Scientist: The target is a DUF6966 domain-containing protein from Betaproteobacteria, possibly just one domain of it: MMKTQETQATLTRMAELLRIGEINDWAIALESLGKEMAVDPNRASAKILAMYGGMGSLNDLILYRAGQPLTKENAELDALRAKLHALCHG

The starting binder is a nanobody, numbered sequentially along its chain: QVQLVETGGGLVQAGGSLRLSCAASGSTPVILQMGWFRQAPGKEREFVATINLLNGRTYYADSVKGRFTISRDNGKNMVYLQMHSLKPEDTAIYYCAATDSWDTIDPEDYDYWGQGTQVTVSS

The predicted pose of the binder on its target:
């Protein structure tokens, strides 16, 4: 389905940004959820949505390099987080 | 496949301490929550302590709060259970378990289990 492919592409790009910011554990988690989207999209979507709430959630991630925020990368990550949330809700 | 190997069990006197370790290895899927469950003879497996591997949030059974501490080593795929003030009631087989479910204490959500390590607390 187009929605599944768009969700996978969104997860892939988010993981790339996370690796640029050296948040590799999260990148690995999102890459794995991208693979799960092909097999069980409802379960993968529920897992993704669970990551948005609370302290230490997906929403708390900020990308840095050498102690400096990566302004352009963070702006793109913000847009992708919103897109991903909408894709999984709807 | 994920493989879990527990170490650190043994016989200890009441009031003593033990540290359990669990090493996770193998290929996907990704693991998001790990922890310890225990089973005494004739009883159901019960939740002891779990930890979220991405944010470090911990959960403890009421019976072990203040005595047990779960922790993780981000770089080594290791989870530890530090046990203090051990009681004979803590005697059980302790299992390491892992899942890709977020922030869960329910053993039914755990897909991968170690072989278990015996902890025996003598009075």
């Amino acid at each position: 389905m187009m929605k599944t492919q768009e969700t996978q592409a969104t997860l892939t790009r988010m993981a790339e940004l996370l690796r640029i910011g050296e948040i590799n554990d999260w990148a690995i988690a999102l890459e794995s959820l991208g693979k799960e989207m092909a097999v069980d999209p409802n379960r993968a979507s529920a897992k993704i949505l669970a990551m948005y709430g609370g302290m230490g959630s997906l929403n708390d991630l900020i990308l840095y390099r050498a102690g400096q925020p990566l302004t352009k990368e963070n702006a793109e990550l913000d847009a992708l987080r919103a897109k991903l949330h909408a894709l999984c809700h709807g | 496949q994920v493989q879990l190997v527990e170490t650190g069990g043994g016989l200890v006197q009441a009031g003593g301490s033990l540290r359990l370790s669990c090493a996770a290895s193998g290929s996907t899927p990704v693991i998001l929550q790990m922890g310890w469950f225990r089973q005494a003879p004739g009883k159901e497996r019960e939740f002891v302590a779990t930890i979220n591997l991405l944010n470090g949030r911990t959960y403890y059974a009421d019976s072990v709060k203040g005595r047990f501490t779960i922790s993780r080593d981000n770089g080594k795929n290791m989870v530890y259970l530090q046990m203090h003030s051990l009681k004979p009631e803590d005697t059980a087989i302790y299992y390491c378990a892992a899942t890709d479910s977020w922030d869960t204490i329910d053993p039914e959500d755990y897909d991968y289990w170690g072989q278990g390590t015996q902890v025996t607390v003598s009075s």

How does it sit?

Colleague: It has no reliable placement on the target. All structures and rankings here are computed predictions, not laboratory measurements.

Scientist: What about Val30→Phe + Arg57→Leu, in CDR1 and CDR2, where neither has a defined contact?

Colleague: That ranks about the same, so the start stays. Phe30 lies against the target's helical Ile28, Ala29 and Ser32, and Leu57 grazes its Met55, without a net gain.

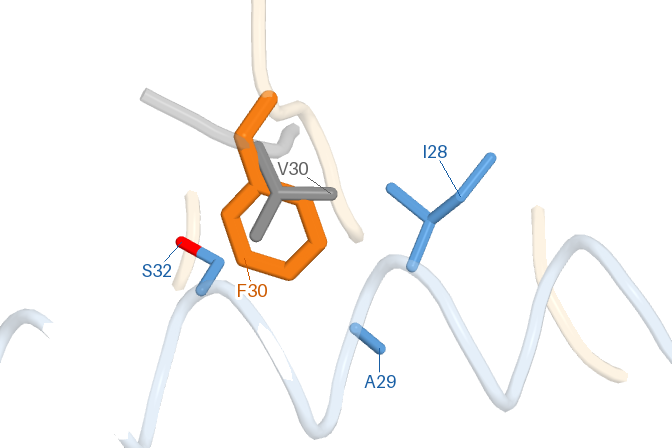
Val30→Phe beside target Ile28, Ala29 and Ser32, with the old side chain gray, the new one orange and target residues blue. Each close-up shows one of several predicted models, with close polar atoms joined by dashes; the text counts only contacts that most of the models share.

Scientist: And Trp102→Val + Asp111→Trp, both in CDR3 and without known partners?

Colleague: It ranks worse. The binder still finds no dependable position, so contacts can't explain the drop.

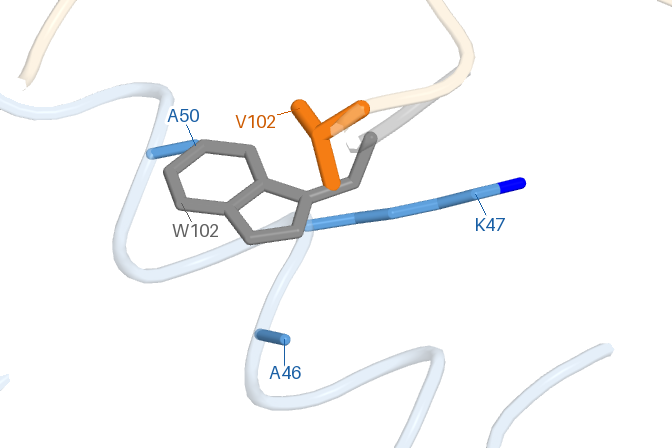
Trp102→Val near target Ala46, Lys47 and Ala50, with the old binder laid onto the new pose.

Scientist: Arg57→Lys alone, again from the unplaced start?

Colleague: The ranking hardly moves. Lysine keeps the positive charge and makes no consistent contact.

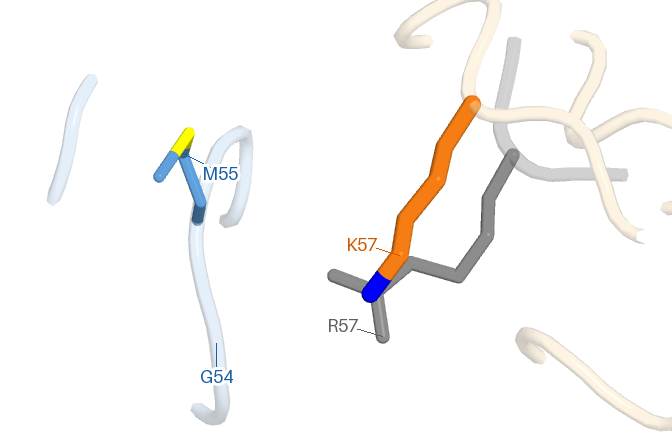
Arg57→Lys near target Gly54 and Met55.

Scientist: Next is Leu32→Phe + Asp100→Asn, in CDR1 and CDR3, neither with an established contact.

Colleague: This ranks better and becomes the best design so far. Phe32 rests on target Ala29, while Asn100 hydrogen-bonds to target Glu36 and Lys47 and leans on that lysine. A larger hydrophobic face and an amide that both donates and accepts hydrogen bonds could each help.

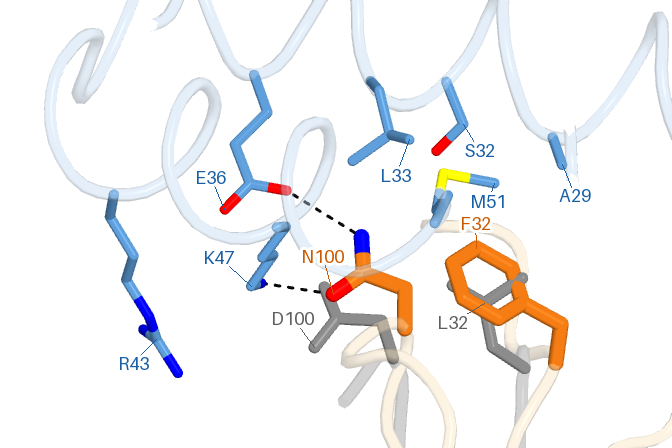
Asp100→Asn + Leu32→Phe among target Ala29, Glu36, Lys47 and Met51.

Scientist: From there, Leu54→Tyr + Ser101→Arg? Leu54 in CDR2 touches target Asp25 and Trp26, and Ser101 in CDR3 brushes target Lys47.

Colleague: It ranks far worse, with no settled pose. Tyrosine may be too bulky, or arginine may be repelled by the lysine.

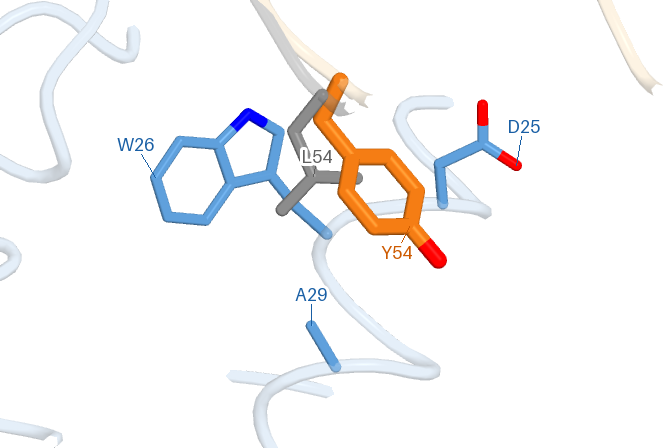
Leu54→Tyr laid onto the earlier pose, near target Asp25, Trp26 and Ala29.

Scientist: Consider Phe32→Leu + Leu54→Tyr + Asp109→Glu. Phe32 meets target Ala29, Leu54 meets target Asp25 and Trp26, and Asp109 in CDR3 skims target Arg43.

Colleague: Far worse again, and the placement dissolves. Tyr54 is common to both setbacks, which makes it a suspect, but losing the Phe32 ring could also matter.

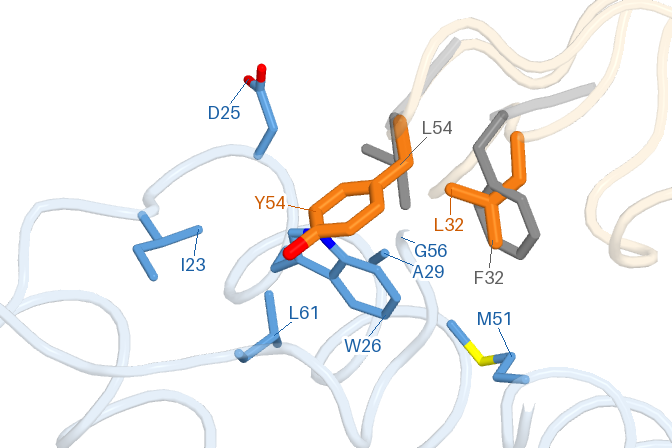
Leu54→Tyr + Phe32→Leu laid onto the earlier pose, near target Asp25, Trp26, Ala29 and Met51.

Scientist: What of Asp111→Gln? The aspartate forms a salt bridge with target Arg43.

Colleague: That single mutation ranks far worse and leaves the binder unplaced. Glutamine is longer and neutral, so this pose probably depends on the charge pairing.

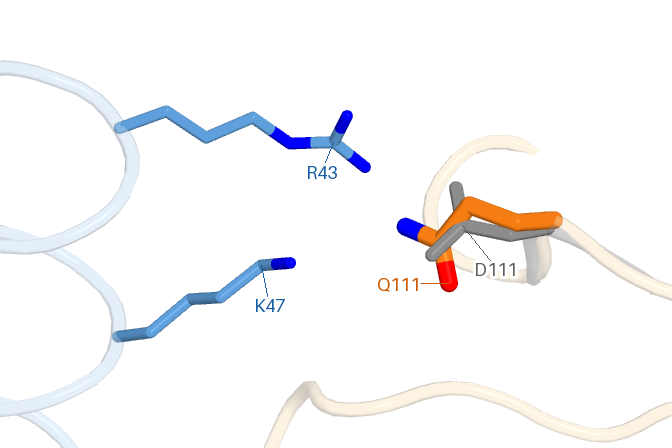
Asp111→Gln laid onto the earlier pose, near target Arg43 and Lys47.

Scientist: And Asp103→Glu, at a CDR3 position with no regular partner?

Colleague: It ranks better and is carried forward. Glu103 has no regular partner either, but neighboring Trp102 gains contact with target Ser57. The effect may be indirect, through the loop's shape.

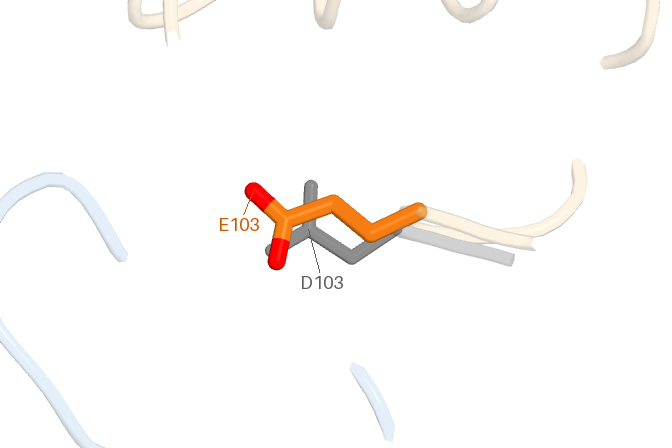
Asp103→Glu, with no target residue close enough to be drawn.

Scientist: Now Phe32→Gly + Leu53→His + Trp102→Val. Phe32 touches target Ala29, Leu53 in CDR2 has no lasting contact, and Trp102 lies against target Trp26, Ala50, Met51 and Ser57.

Colleague: The candidate ranks far worse and has no trustworthy pose. Removing two aromatic side chains plausibly strips away much of the hydrophobic contact, though the histidine may contribute.

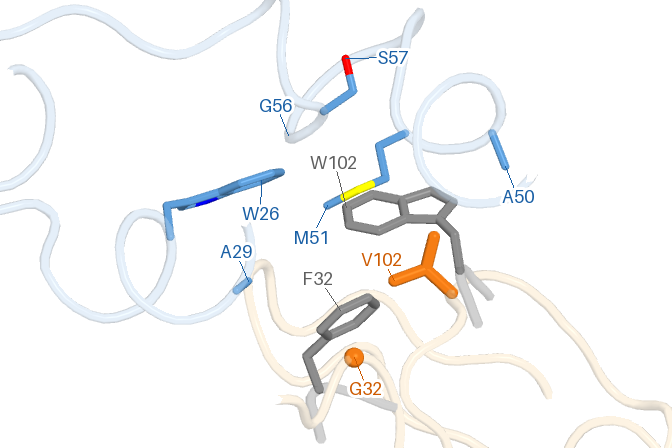
Trp102→Val + Phe32→Gly laid onto the earlier pose, near target Trp26, Ala29, Ala50 and Met51.

Scientist: How about Phe32→Tyr + Ser101→Ile, where the old residues rest on target Ala29 and graze target Lys47, respectively?

Colleague: The ranking is far worse, and the pose becomes uncertain. The added hydroxyl may be awkward to bury, or branched isoleucine may crowd the loop.

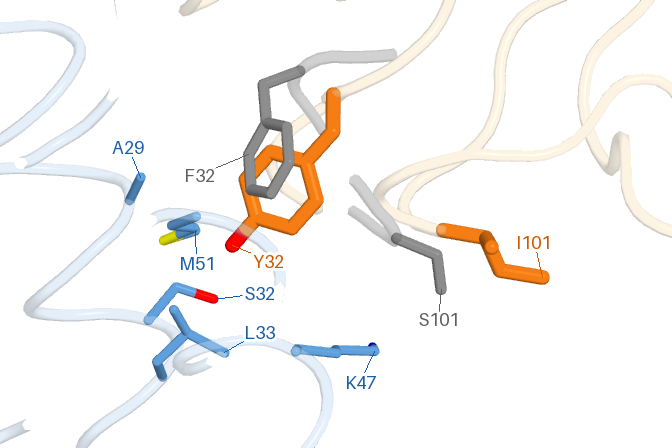
Phe32→Tyr + Ser101→Ile near target Ala29, Lys47 and Met51.

Scientist: Pro29→Tyr + Trp102→Leu? Pro29 in CDR1 has no persistent contact, while Trp102 covers target Trp26, Ala50, Met51 and Ser57.

Colleague: This also ranks far worse, without a clear placement. Leucine probably can't cover what the broad indole ring does, though replacing proline could also loosen CDR1.

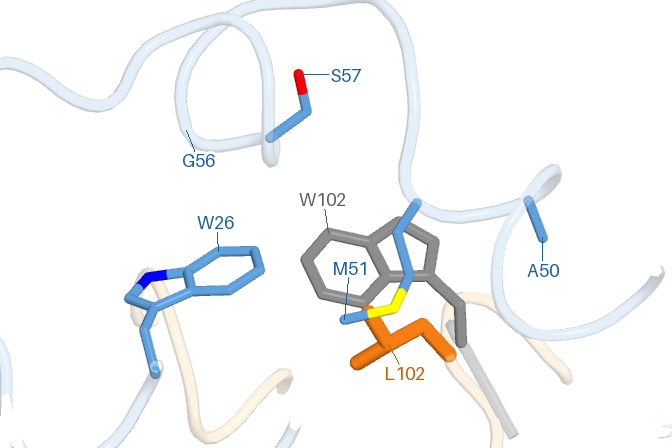
Trp102→Leu laid onto the earlier pose, near target Trp26, Ala50, Met51 and Ser57.

Scientist: Then Asn55→Gln + Gly56→Arg + Asn100→Asp. In CDR2, Asn55 touches target Gly56 and hydrogen-bonds to its backbone, and the binder's own Gly56 has no fixed partner. Asn100 bonds to target Glu36 and Lys47.

Colleague: It ranks better, making it the best design so far. Gln55 still touches target Gly56 but bonds to the backbone of Met55 in that loop. Arg56 forms a salt bridge with target Asp25, and Asp100 pairs with target Arg43 and Lys47.

The pose shifts too. Val30 gains target Leu33 and, through its backbone, Glu36 and Lys47. Phe32 leaves target Ala29, and Trp102 leaves target Ser57. Complementary charges are a likely benefit, but no single mutation can take the credit.

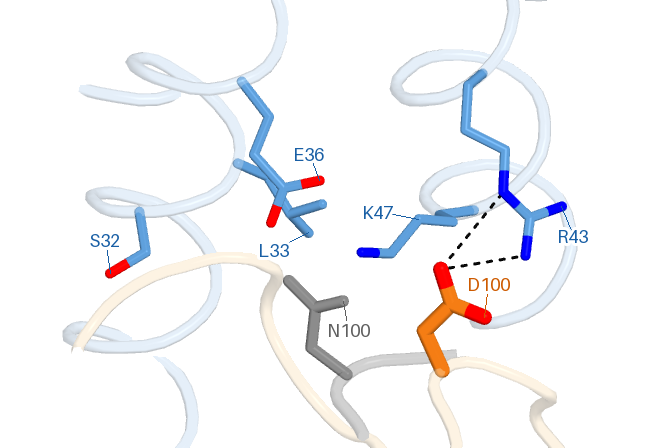
Asn100→Asp near target Glu36, Arg43 and Lys47.

Scientist: What about Phe32→Leu + Asp100→Tyr? Phe32 now sits on target Lys47 and Met51, and Asp100 has those salt bridges.

Colleague: Far worse in rank, with no stable placement. Tyrosine can't supply the negative charge and leucine offers less surface, so either loss could be responsible.

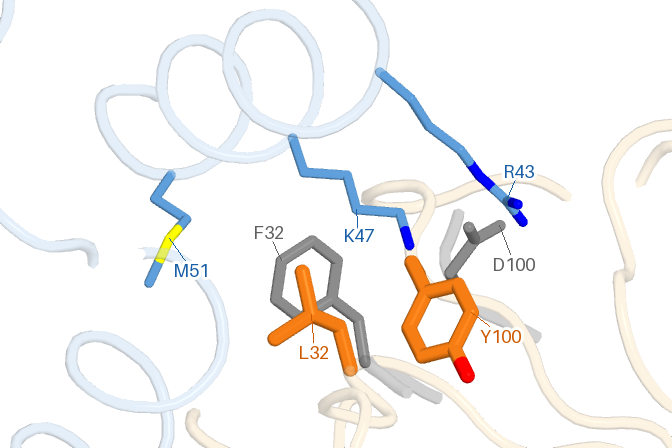
Asp100→Tyr + Phe32→Leu near target Arg43, Lys47 and Met51.

Scientist: Val30→Phe by itself? Valine touches target Ser32, Leu33 and Glu36, and its backbone bonds to Glu36 and Lys47.

Colleague: It ranks worse, so valine stays. The ring lies on target Ile28, Ala29 and Ser32, and the backbone keeps its bond to Lys47 but loses Glu36. That lost bond may outweigh the new packing.

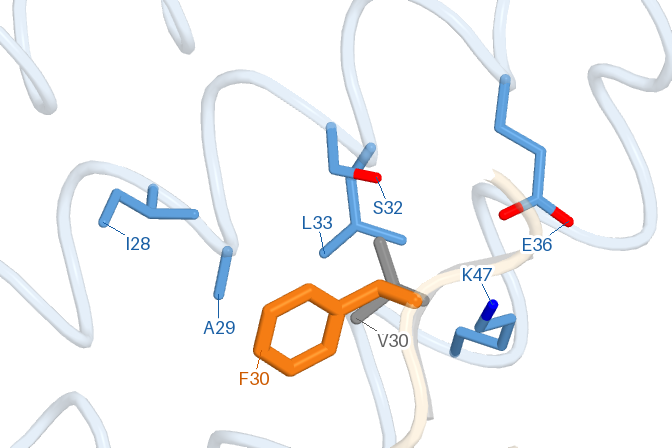
Val30→Phe near target Ile28, Ala29, Ser32, Glu36 and Lys47.

Scientist: And Val30→Phe + Arg57→Lys? Valine has those same contacts, and Arg57 hydrogen-bonds to the backbone of target Met55.

Colleague: Together they rank better, and both are kept. Phe30 again covers target Ile28, Ala29 and Ser32, now with backbone bonds to both Glu36 and Lys47. Lys57 holds no consistent contact. Since Phe30 alone ranks worse, lysine tips the balance here, perhaps by releasing CDR2 so that CDR1 seats more comfortably.

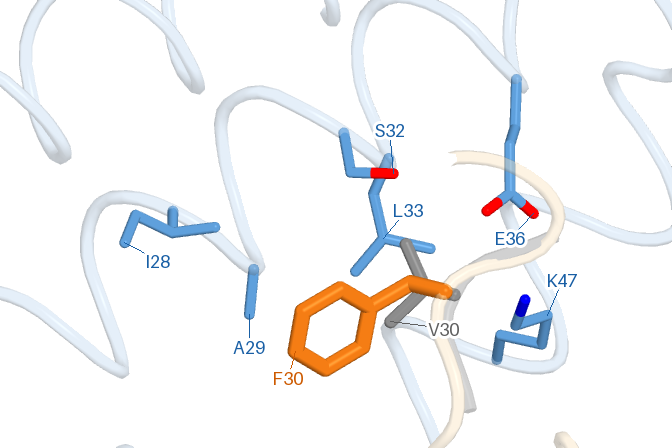
Val30→Phe beside target Ile28, Ala29, Ser32, Glu36 and Lys47.

Scientist: Asp100→Trp, where the aspartate pairs with target Arg43 and Lys47?

Colleague: It ranks far worse, and no convincing pose remains. This basic patch apparently suits a small polar side chain, such as aspartate or the earlier asparagine, over a bulky ring.

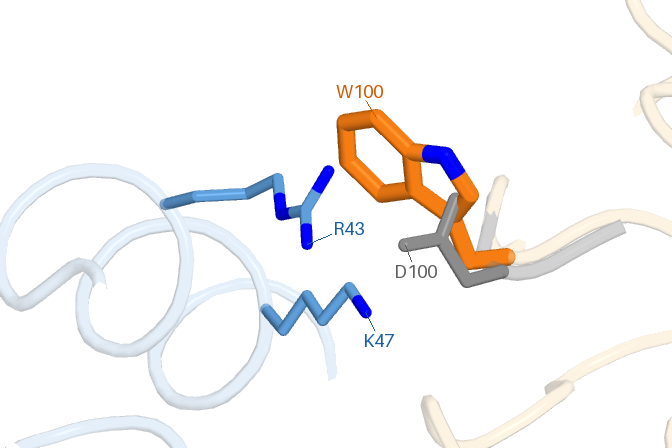
Asp100→Trp near target Arg43 and Lys47.

Scientist: Phe30→Val + Gln55→Gly? Phe30 lies on target Ile28, Ala29 and Ser32 with those backbone bonds, and Gln55 holds the target's Met55 backbone and touches its Gly56.

Colleague: That ranks far worse and loses the placement. Valine is tolerated in earlier designs, so I suspect glycine, which removes a hydrogen-bonding side chain and adds flexibility, but the two aren't separated.

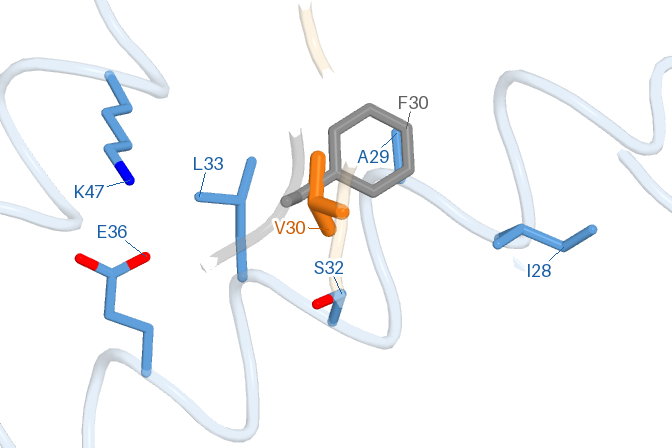
Phe30→Val near target Ile28, Ala29, Ser32, Glu36 and Lys47.

Scientist: Which design comes out best overall?

Colleague: The one carrying Val30→Phe + Leu32→Phe + Asn55→Gln + Gly56→Arg + Arg57→Lys + Asp103→Glu, with position 100 back at aspartate: QVQLVETGGGLVQAGGSLRLSCAASGSTPFIFQMGWFRQAPGKEREFVATINLLQRKTYYADSVKGRFTISRDNGKNMVYLQMHSLKPEDTAIYYCAATDSWETIDPEDYDYWGQGTQVTVSS

It ranks far better than the start, and its predicted interface is moderately confident.

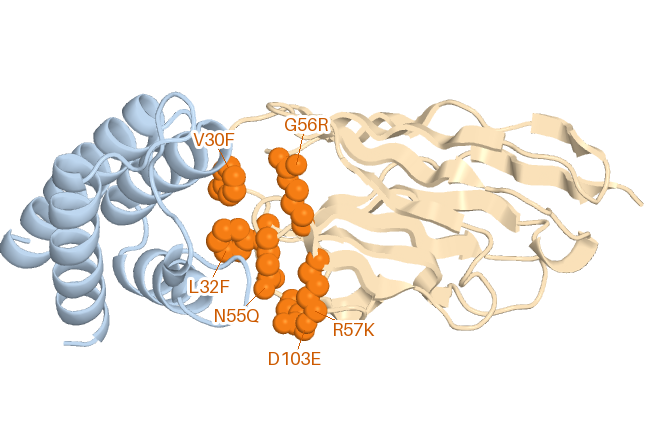
The final complex, with the target pale blue, the binder pale orange and side chains that differ from the start as orange spheres.

Scientist: So what does this target want from a binder?

Colleague: The predictions favor aromatic side chains against its helices: Trp102 on target Trp26, Ala50 and Met51, Phe32 on target Lys47 and Met51, and Phe30 on target Ile28, Ala29 and Ser32, provided Lys57 accompanies it. Leu54 adds compact hydrophobic contact with target Asp25, Trp26 and Ala29.

They also favor matched charges, with Asp100 facing target Arg43 and Lys47, and Arg56 and framework Arg72 facing target Asp25. Gln55 hydrogen-bonds to the target's loop, and position 30's backbone to target Glu36 and Lys47.

The clearest things to avoid are a bulky ring at binder position 100 and, at least in the earlier pose, neutralizing Asp111. Shrinking Trp102, replacing Phe32, enlarging Leu54 or Ser101, and putting glycine at 55 also look unfavorable, though that evidence comes only from combined mutations.